The target is an HMA domain-containing protein from Bacteroidota, and the sequence here may be just one domain of it.

Target sequence: MVEVFKTNVREHHHAKLLVHHIHQNFCEYKANFDLDDCDNILRVKSSTGQVEATVLIDLLKELGFDAEVLPDE

The starting binder is a 119-residue nanobody: EVQLVESGGGLVQPGGSLTLSCAASGFTGPISLMAWYRQAPGKKRELVAGITSGGYIVYMDSVKGRFTISRDNAKNSVYLQMNSLRAEDTAVYYCAALGRRPGRYSLYWGQGTLVTVSS

Predicted structure:
């Protein structure tokens, strides 16, 4: 399963911290940011099941960022 | 009760050094992320440095090479060694720790410690 998020994460050091935190705390997830995209895209793939989008949105919110799920394209 | 206690702030001349310390207590599980933020008057709070429990470290660009973050997982403590301090580093520095509960995250903050860099 893959979920794609629009975010307001703009800086590389924020993106790197979030990716490593996600990998550390969700061992089945693979995450990356595309900060060249105007929507500052976060992509999360789960190898075993669904991506818990609400938990990831909550994580970003607690760290001071916004995220919303984008429809698949 | 979760508490984060910062120490080590103060007044220092440009080019000087300070070490900030933060001890976290009251967490019932591992702290997945510890970080230092700072906020200067009239500015937004910004991430200075972060360190995961697995040892991954990030710095904001303006502090790379001057600041060093470290953590002691056994003591739930995080440290910020600040070298080559500049006037623009003047701010209240906050320790932050990220705790996870089922289905959510909570970011906990210390009360802040003031760092003033002034000639």
């Amino acid at each position: 399963m893959v979920e794609v998020f629009k975010t307001n994460v703009r800086e590389h050091h924020h993106a790197k911290l979030l990716v490593h935190h996600i990998h550390q705390n969700f061992c089945e997830y693979k995450a990356n940011f595309d900060l060249d995209d105007c929507d500052n895209i976060l992509r999360v793939k789960s190898s075993t099941g669904q991506v818990e989008a609400t938990v990831l949105i909550d994580l970003l919110k607690e760290l001071g960022f916004d995220a919303e799920v984008l429809p698949d394209e | 009760e979760v508490q984060l206690v910062e120490s080590g702030g103060g007044l220092v001349q440009p080019g000087g050094s300070l070490t900030l310390s933060c001890a976290a207590s009251g967490f019932t599980g591992p702290i997945s992320l510890m970080a230092w933020y700072r906020q200067a008057p009239g500015k937004k709070r910004e991430l200075v440095a972060g360190i995961t429990s697995g040892g991954y470290i990030v710095y904001m660009d303006s502090v790379k090479g001057r600041f060093t973050i470290s953590r002691d997982n056994a003591k739930n403590s995080v440290y910020l060694q600040m070298n080559s301090l500049r006037a623009e580093d003047t701010a209240v520095y906050y320790c932050a720790a990220l705790g996870r509960r089922p289905g959510r995250y909570s970011l906990y903050w210390g009360q802040g410690t003031l760092v003033t860099v002034s000639s």

The site is mostly helical. One stretch of the target, H13 to F26, is rich in histidines, while another, V55 to L63, mixes hydrophobic and acidic side chains. Residues are numbered sequentially along each chain, not by an antibody convention. The structures and binding effects below, however plausible, are computed rather than measured.

## Variant 1: L33F/T52Q

In the starting binder, L33 in CDR1 rests against target L17 and L63, and T52 in CDR2 hydrogen-bonds to target Q24. Modelling L33F/T52Q suggests poorer binding, so the start is retained. No reliable pose emerges. Both replacements add bulk, and either could crowd the interface.

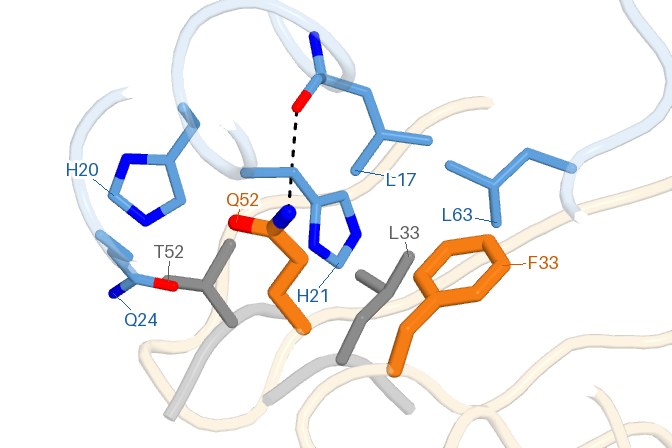
L33F/T52Q near target L17, H20, H21, Q24 and L63, with old side chains gray, new ones orange and target residues blue. Here and below, any dashes link polar atoms that lie close in one sampled model; the discussion ignores those that don't recur across predictions.

## Variant 2: S32N/G54D/Y56F

Binder S32 in CDR1 hydrogen-bonds to target H21. In CDR2, G54 makes a backbone hydrogen bond to target Q24, and Y56 lies against target K16 and H20. With all three replaced, predicted binding improves, making this the best design so far.

N32 touches target H21 and hydrogen-bonds to N25, D54 hydrogen-bonds to target H20, and F56 keeps the tyrosine's partners. Nearby, binder T52 trades its bond to target Q24 for contact with H20. The new polar contacts may help, but no single replacement can take the credit.

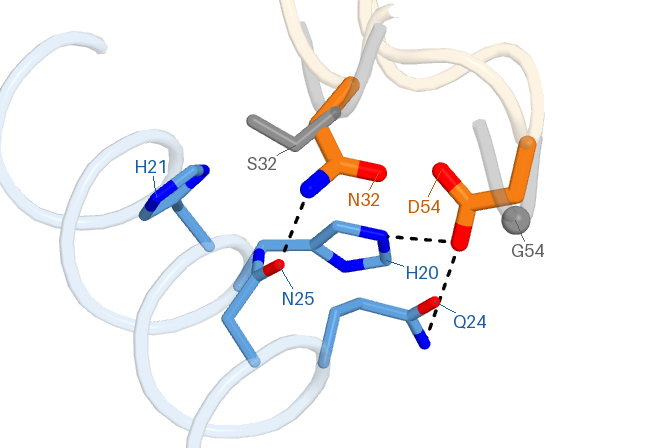
S32N and G54D with target H20, H21, Q24 and N25.

## Variant 3: D54T

Binder D54 supplies a hydrogen bond to target H20. Introduced into the best design so far, D54T produces a predicted loss in binding and is dropped. Its pose is uncertain, but a carboxylate plausibly suits the histidine better than threonine's shorter, neutral side chain.

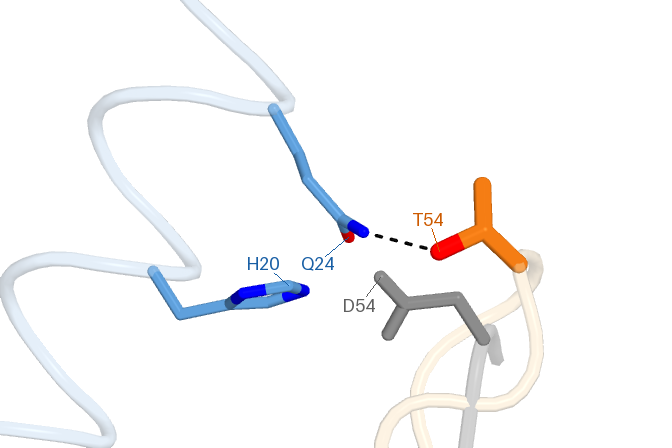
D54T beside target H20 and Q24.

## Variant 4: F56P

The ring of binder F56 leans on target K16 and H20. The F56P variant shows greatly reduced binding in the model, with no dependable pose, so F56 stays. Proline removes the aromatic surface and constrains the backbone, and either could be costly.

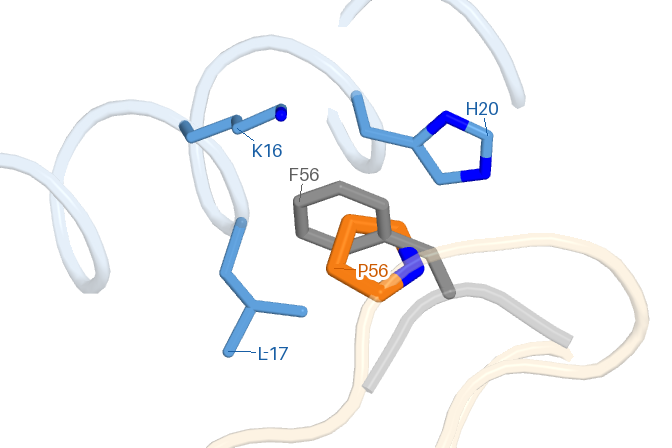
F56P with target K16, L17 and H20.

## Variant 5: R101E

Binder R101, in CDR3, has no lasting contact with the target. Modelling R101E suggests essentially unchanged binding, and arginine is kept. The glutamate finds no steady partner either, which probably explains why reversing the charge matters so little.

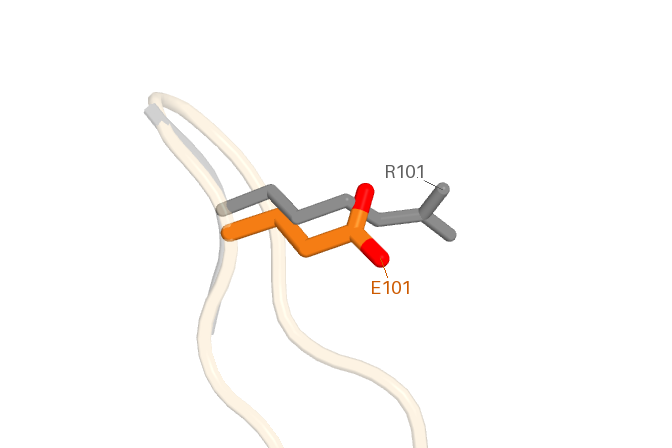
R101E, with no target residue close enough to draw.

## Variant 6: V58A

Binder V58, in CDR2, sits against target L17. With V58A, predicted binding is about the same, so the variant is not adopted. Alanine touches both L17 and H13 of the target, and the binder's framework L47 gains a backbone hydrogen bond to H13. These contacts may offset the lost bulk.

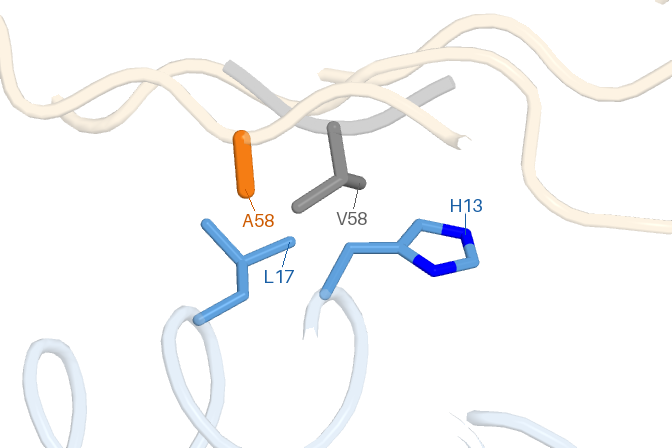
V58A next to target H13 and L17.

## Variant 7: F56L

Here leucine replaces the binder ring that meets target K16 and H20. Placed in the best design so far, F56L produces a large predicted loss in binding and is discarded. The model cannot place it confidently. Hydrophobicity alone seems insufficient: a flat ring probably fits the histidine and the lysine's carbon chain better.

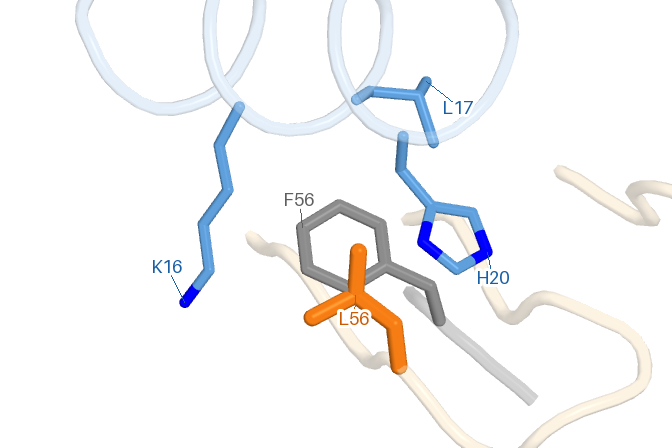
F56L with target K16, L17 and H20.

## Variant 8: V58D/Y105L/S106K

Binder V58 touches target L17. In CDR3, Y105 contacts target H21, V55, L59 and E62, hydrogen-bonds to H21 and makes a backbone hydrogen bond to target D58. Its neighbour S106 only grazes target E62.

The triple variant shows sharply reduced predicted binding and is set aside, with no trustworthy pose. A charge beside a leucine and the loss of a well-connected ring are both plausible causes, but the three replacements cannot be separated.

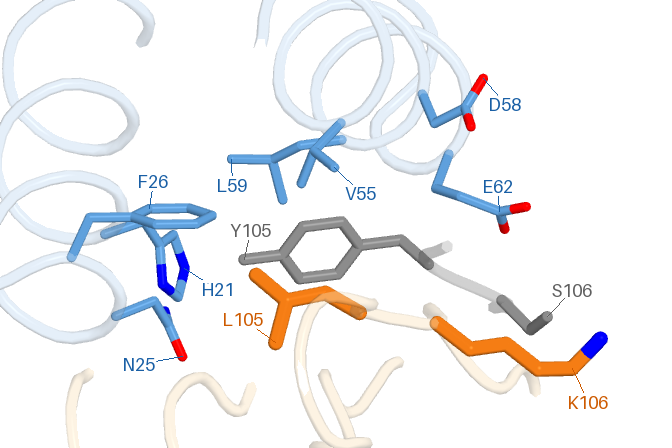
Y105L and S106K among target residues including H21, D58, L59 and E62.

## Variant 9: T52S/V58A

Binder T52 rests on target H20, and V58 on target L17. Modelling T52S/V58A suggests better binding, and both replacements carry forward.

S52 only brushes target H20 and Q24. A58 again meets target H13 and L17, and binder L47 gains its backbone bond to H13, although framework K64 comes near the like-charged target K16. Since V58A alone is neutral, the gain likely depends on serine, by itself or with alanine. Smaller side chains may let CDR2 settle more comfortably against the helix.

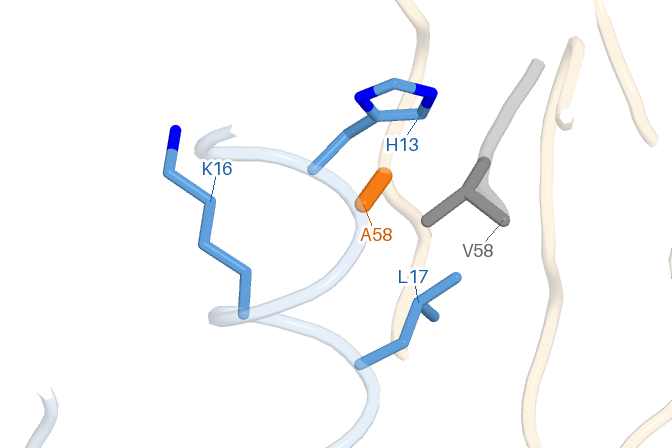
V58A with target H13, K16 and L17.

## Variant 10: Y105M

Binder Y105 bridges the two stretches of the site, from target H21 to D58, L59 and E62. With Y105M, predicted binding suffers badly, so tyrosine stays.

Methionine merely skims target H21, N25 and E62. Hydrogen bonds also vanish between binder N32 and target N25, and between binder L107 and target E62. The rigid ring and its hydroxyl appear to help hold the wider interface in place.

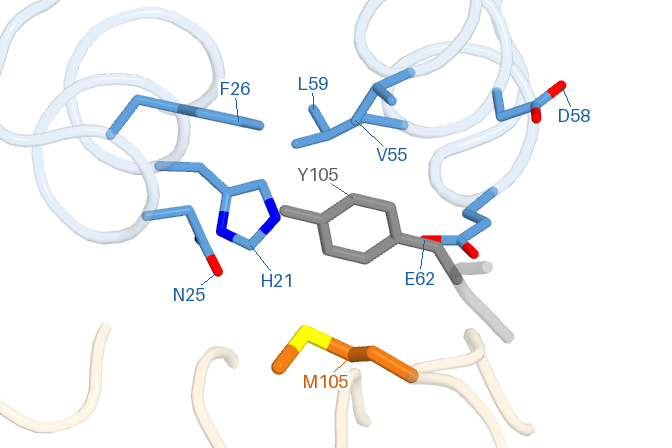
Y105M among target residues including H21, N25, D58, L59 and E62.

## Variant 11: N32L

Binder N32 now touches target H21 and hydrogen-bonds to H21, Q24 and N25. Introduced into the best design so far, N32L produces a predicted gain in binding and is kept.

Leucine retains only the packing against H21, so the contacts offer no obvious explanation. Polar groups must shed water to bind, and asparagine's hydrogen bonds may not repay that cost.

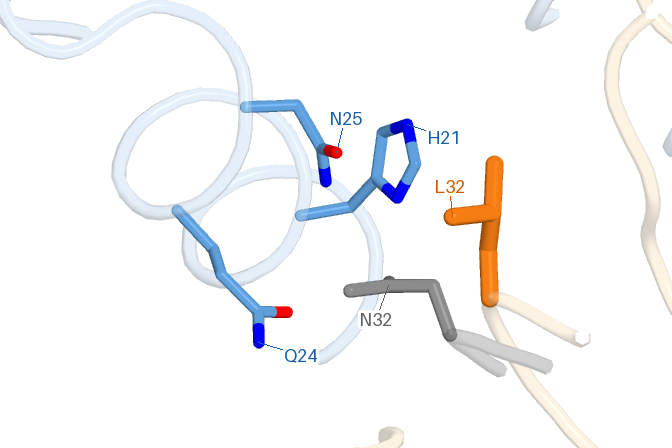
N32L beside target H21, Q24 and N25.

## Variant 12: P30S/L107A

Binder P30 in CDR1 has no stable target contact. L107 in CDR3 nestles against target E62 and L63, with a backbone hydrogen bond to E62. The P30S/L107A variant shows reduced predicted binding and is dropped.

A107 keeps both interactions with target E62 but no longer reaches L63. Losing that hydrophobic contact is a likely cause, though S30, still without a partner, could also loosen CDR1.

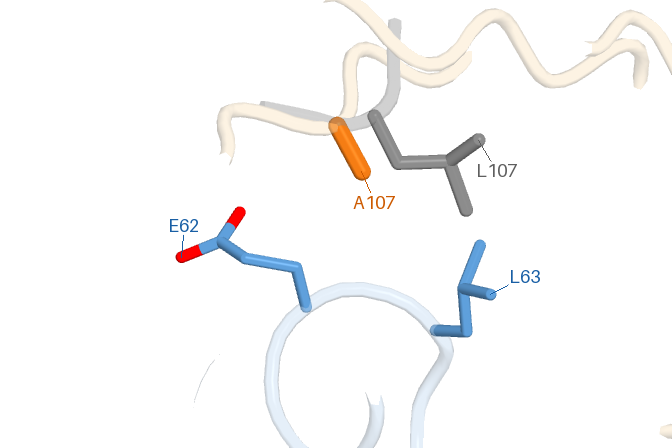
L107A with target E62 and L63.

## Variant 13: S52L/L107A

In the best design so far, S52 hydrogen-bonds to target H20, and L107 contacts target E62 and L63. Modelling S52L/L107A suggests poorer binding, so neither replacement is kept.

L52 reaches target L17, H20 and H21, but binder D54 stops packing against H20, and A107 again misses target L63. The shared L107A makes it hard to judge S52L itself.

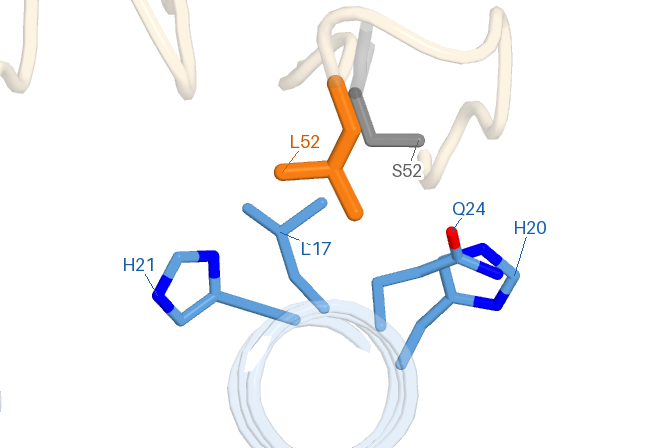
S52L with target L17, H20, H21 and Q24.

## Variant 14: L107Y

Tyrosine replaces the binder leucine that lies against target E62 and L63. With L107Y, predicted binding suffers greatly, and leucine remains. No convincing pose is found. The space may suit a medium-sized hydrophobic side chain, with alanine too short and tyrosine too bulky.

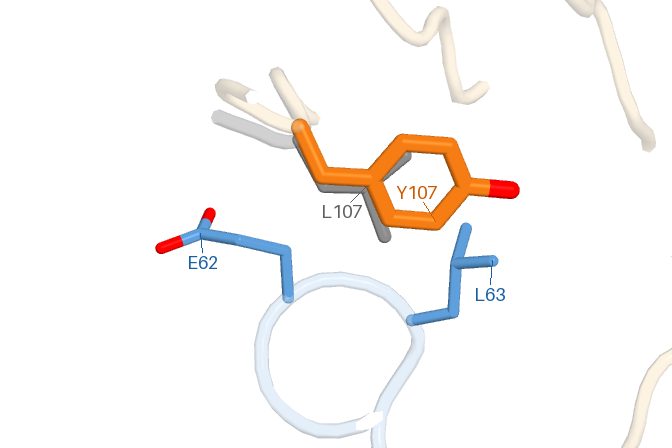
L107Y beside target E62 and L63.

## Variant 15: S52I/P102L

Binder S52 bonds to target H20, while P102 in CDR3 has no consistent partner. Added to the best design so far, S52I/P102L produces a large predicted loss in binding and is discarded. Its pose is unresolved. Isoleucine's branched bulk may crowd the helix, though P102L could contribute too.

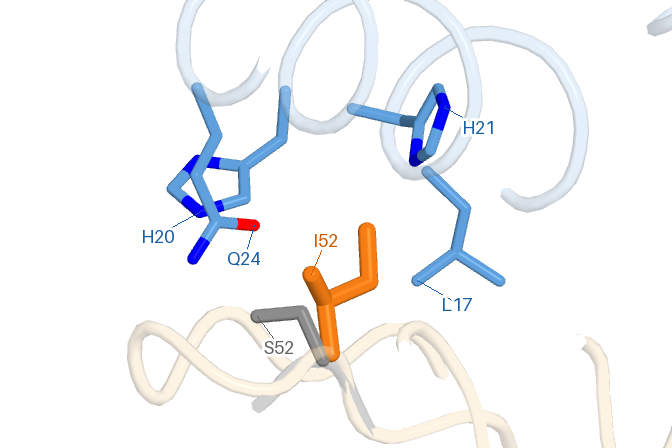
S52I, laid onto the earlier design's pose, with target L17, H20, H21 and Q24.

## Variant 16: P102R

This time binder P102, which makes no steady contact, changes alone. The P102R variant shows improved predicted binding and becomes the best design so far. Arginine makes no steady contact either, so the gain is unexplained. Altered loop flexibility or distant attraction to the target's acidic residues might play a part.

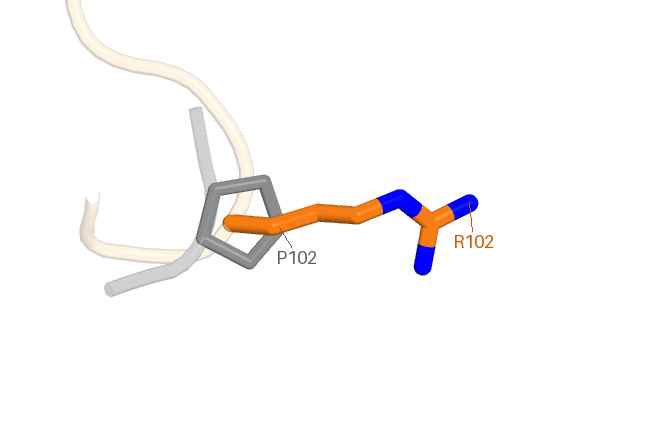
P102R, with no target residue near enough to show.

## Variant 17: I57A

Binder I57 lies in CDR2 between two contact residues but has no persistent target contact itself. Modelling I57A suggests better binding, and it is kept. Alanine also lacks a partner, so the effect is presumably indirect, perhaps through the positioning of binder F56 and A58.

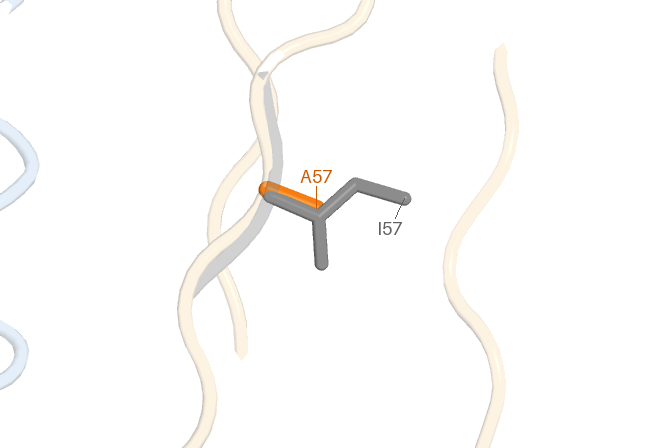
I57A, with no target residue within drawing range.

## The best design overall

Variant 17 ranks highest, with predicted binding far better than the start and a confidently modelled interface. Relative to the start, it carries S32L/T52S/G54D/Y56F/I57A/V58A/P102R.

Final sequence: EVQLVESGGGLVQPGGSLTLSCAASGFTGPILLMAWYRQAPGKKRELVAGISSDGFAAYMDSVKGRFTISRDNAKNSVYLQMNSLRAEDTAVYYCAALGRRRGRYSLYWGQGTLVTVSS

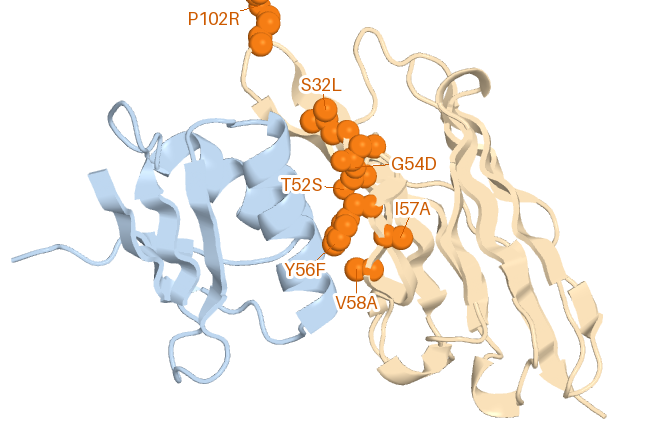
The whole final complex, with the target pale blue, the binder pale orange and side chains that differ from the start as orange spheres.

## What this target wants

The predictions favor two aromatic anchors on the binder: F56 against target K16, L17 and H20, and Y105 spanning target H21, D58, L59 and E62. Around them, they favor leucine at 107 to reach target L63, leucine at 32 against target H21, and aspartate at 54 for target H20. Small residues at 52 and 58 do well together. Binder S53 bonds to target Q24, and framework L47 and M60 cover target H13, though no variant tests these three. A57 and R102 help without steady contacts.

The models argue against giving up either aromatic ring, enlarging 107 to tyrosine or putting threonine at 54. Bulk at 52, a charge at 58 and alanine at 107 also look unfavorable, although each appears only alongside other replacements.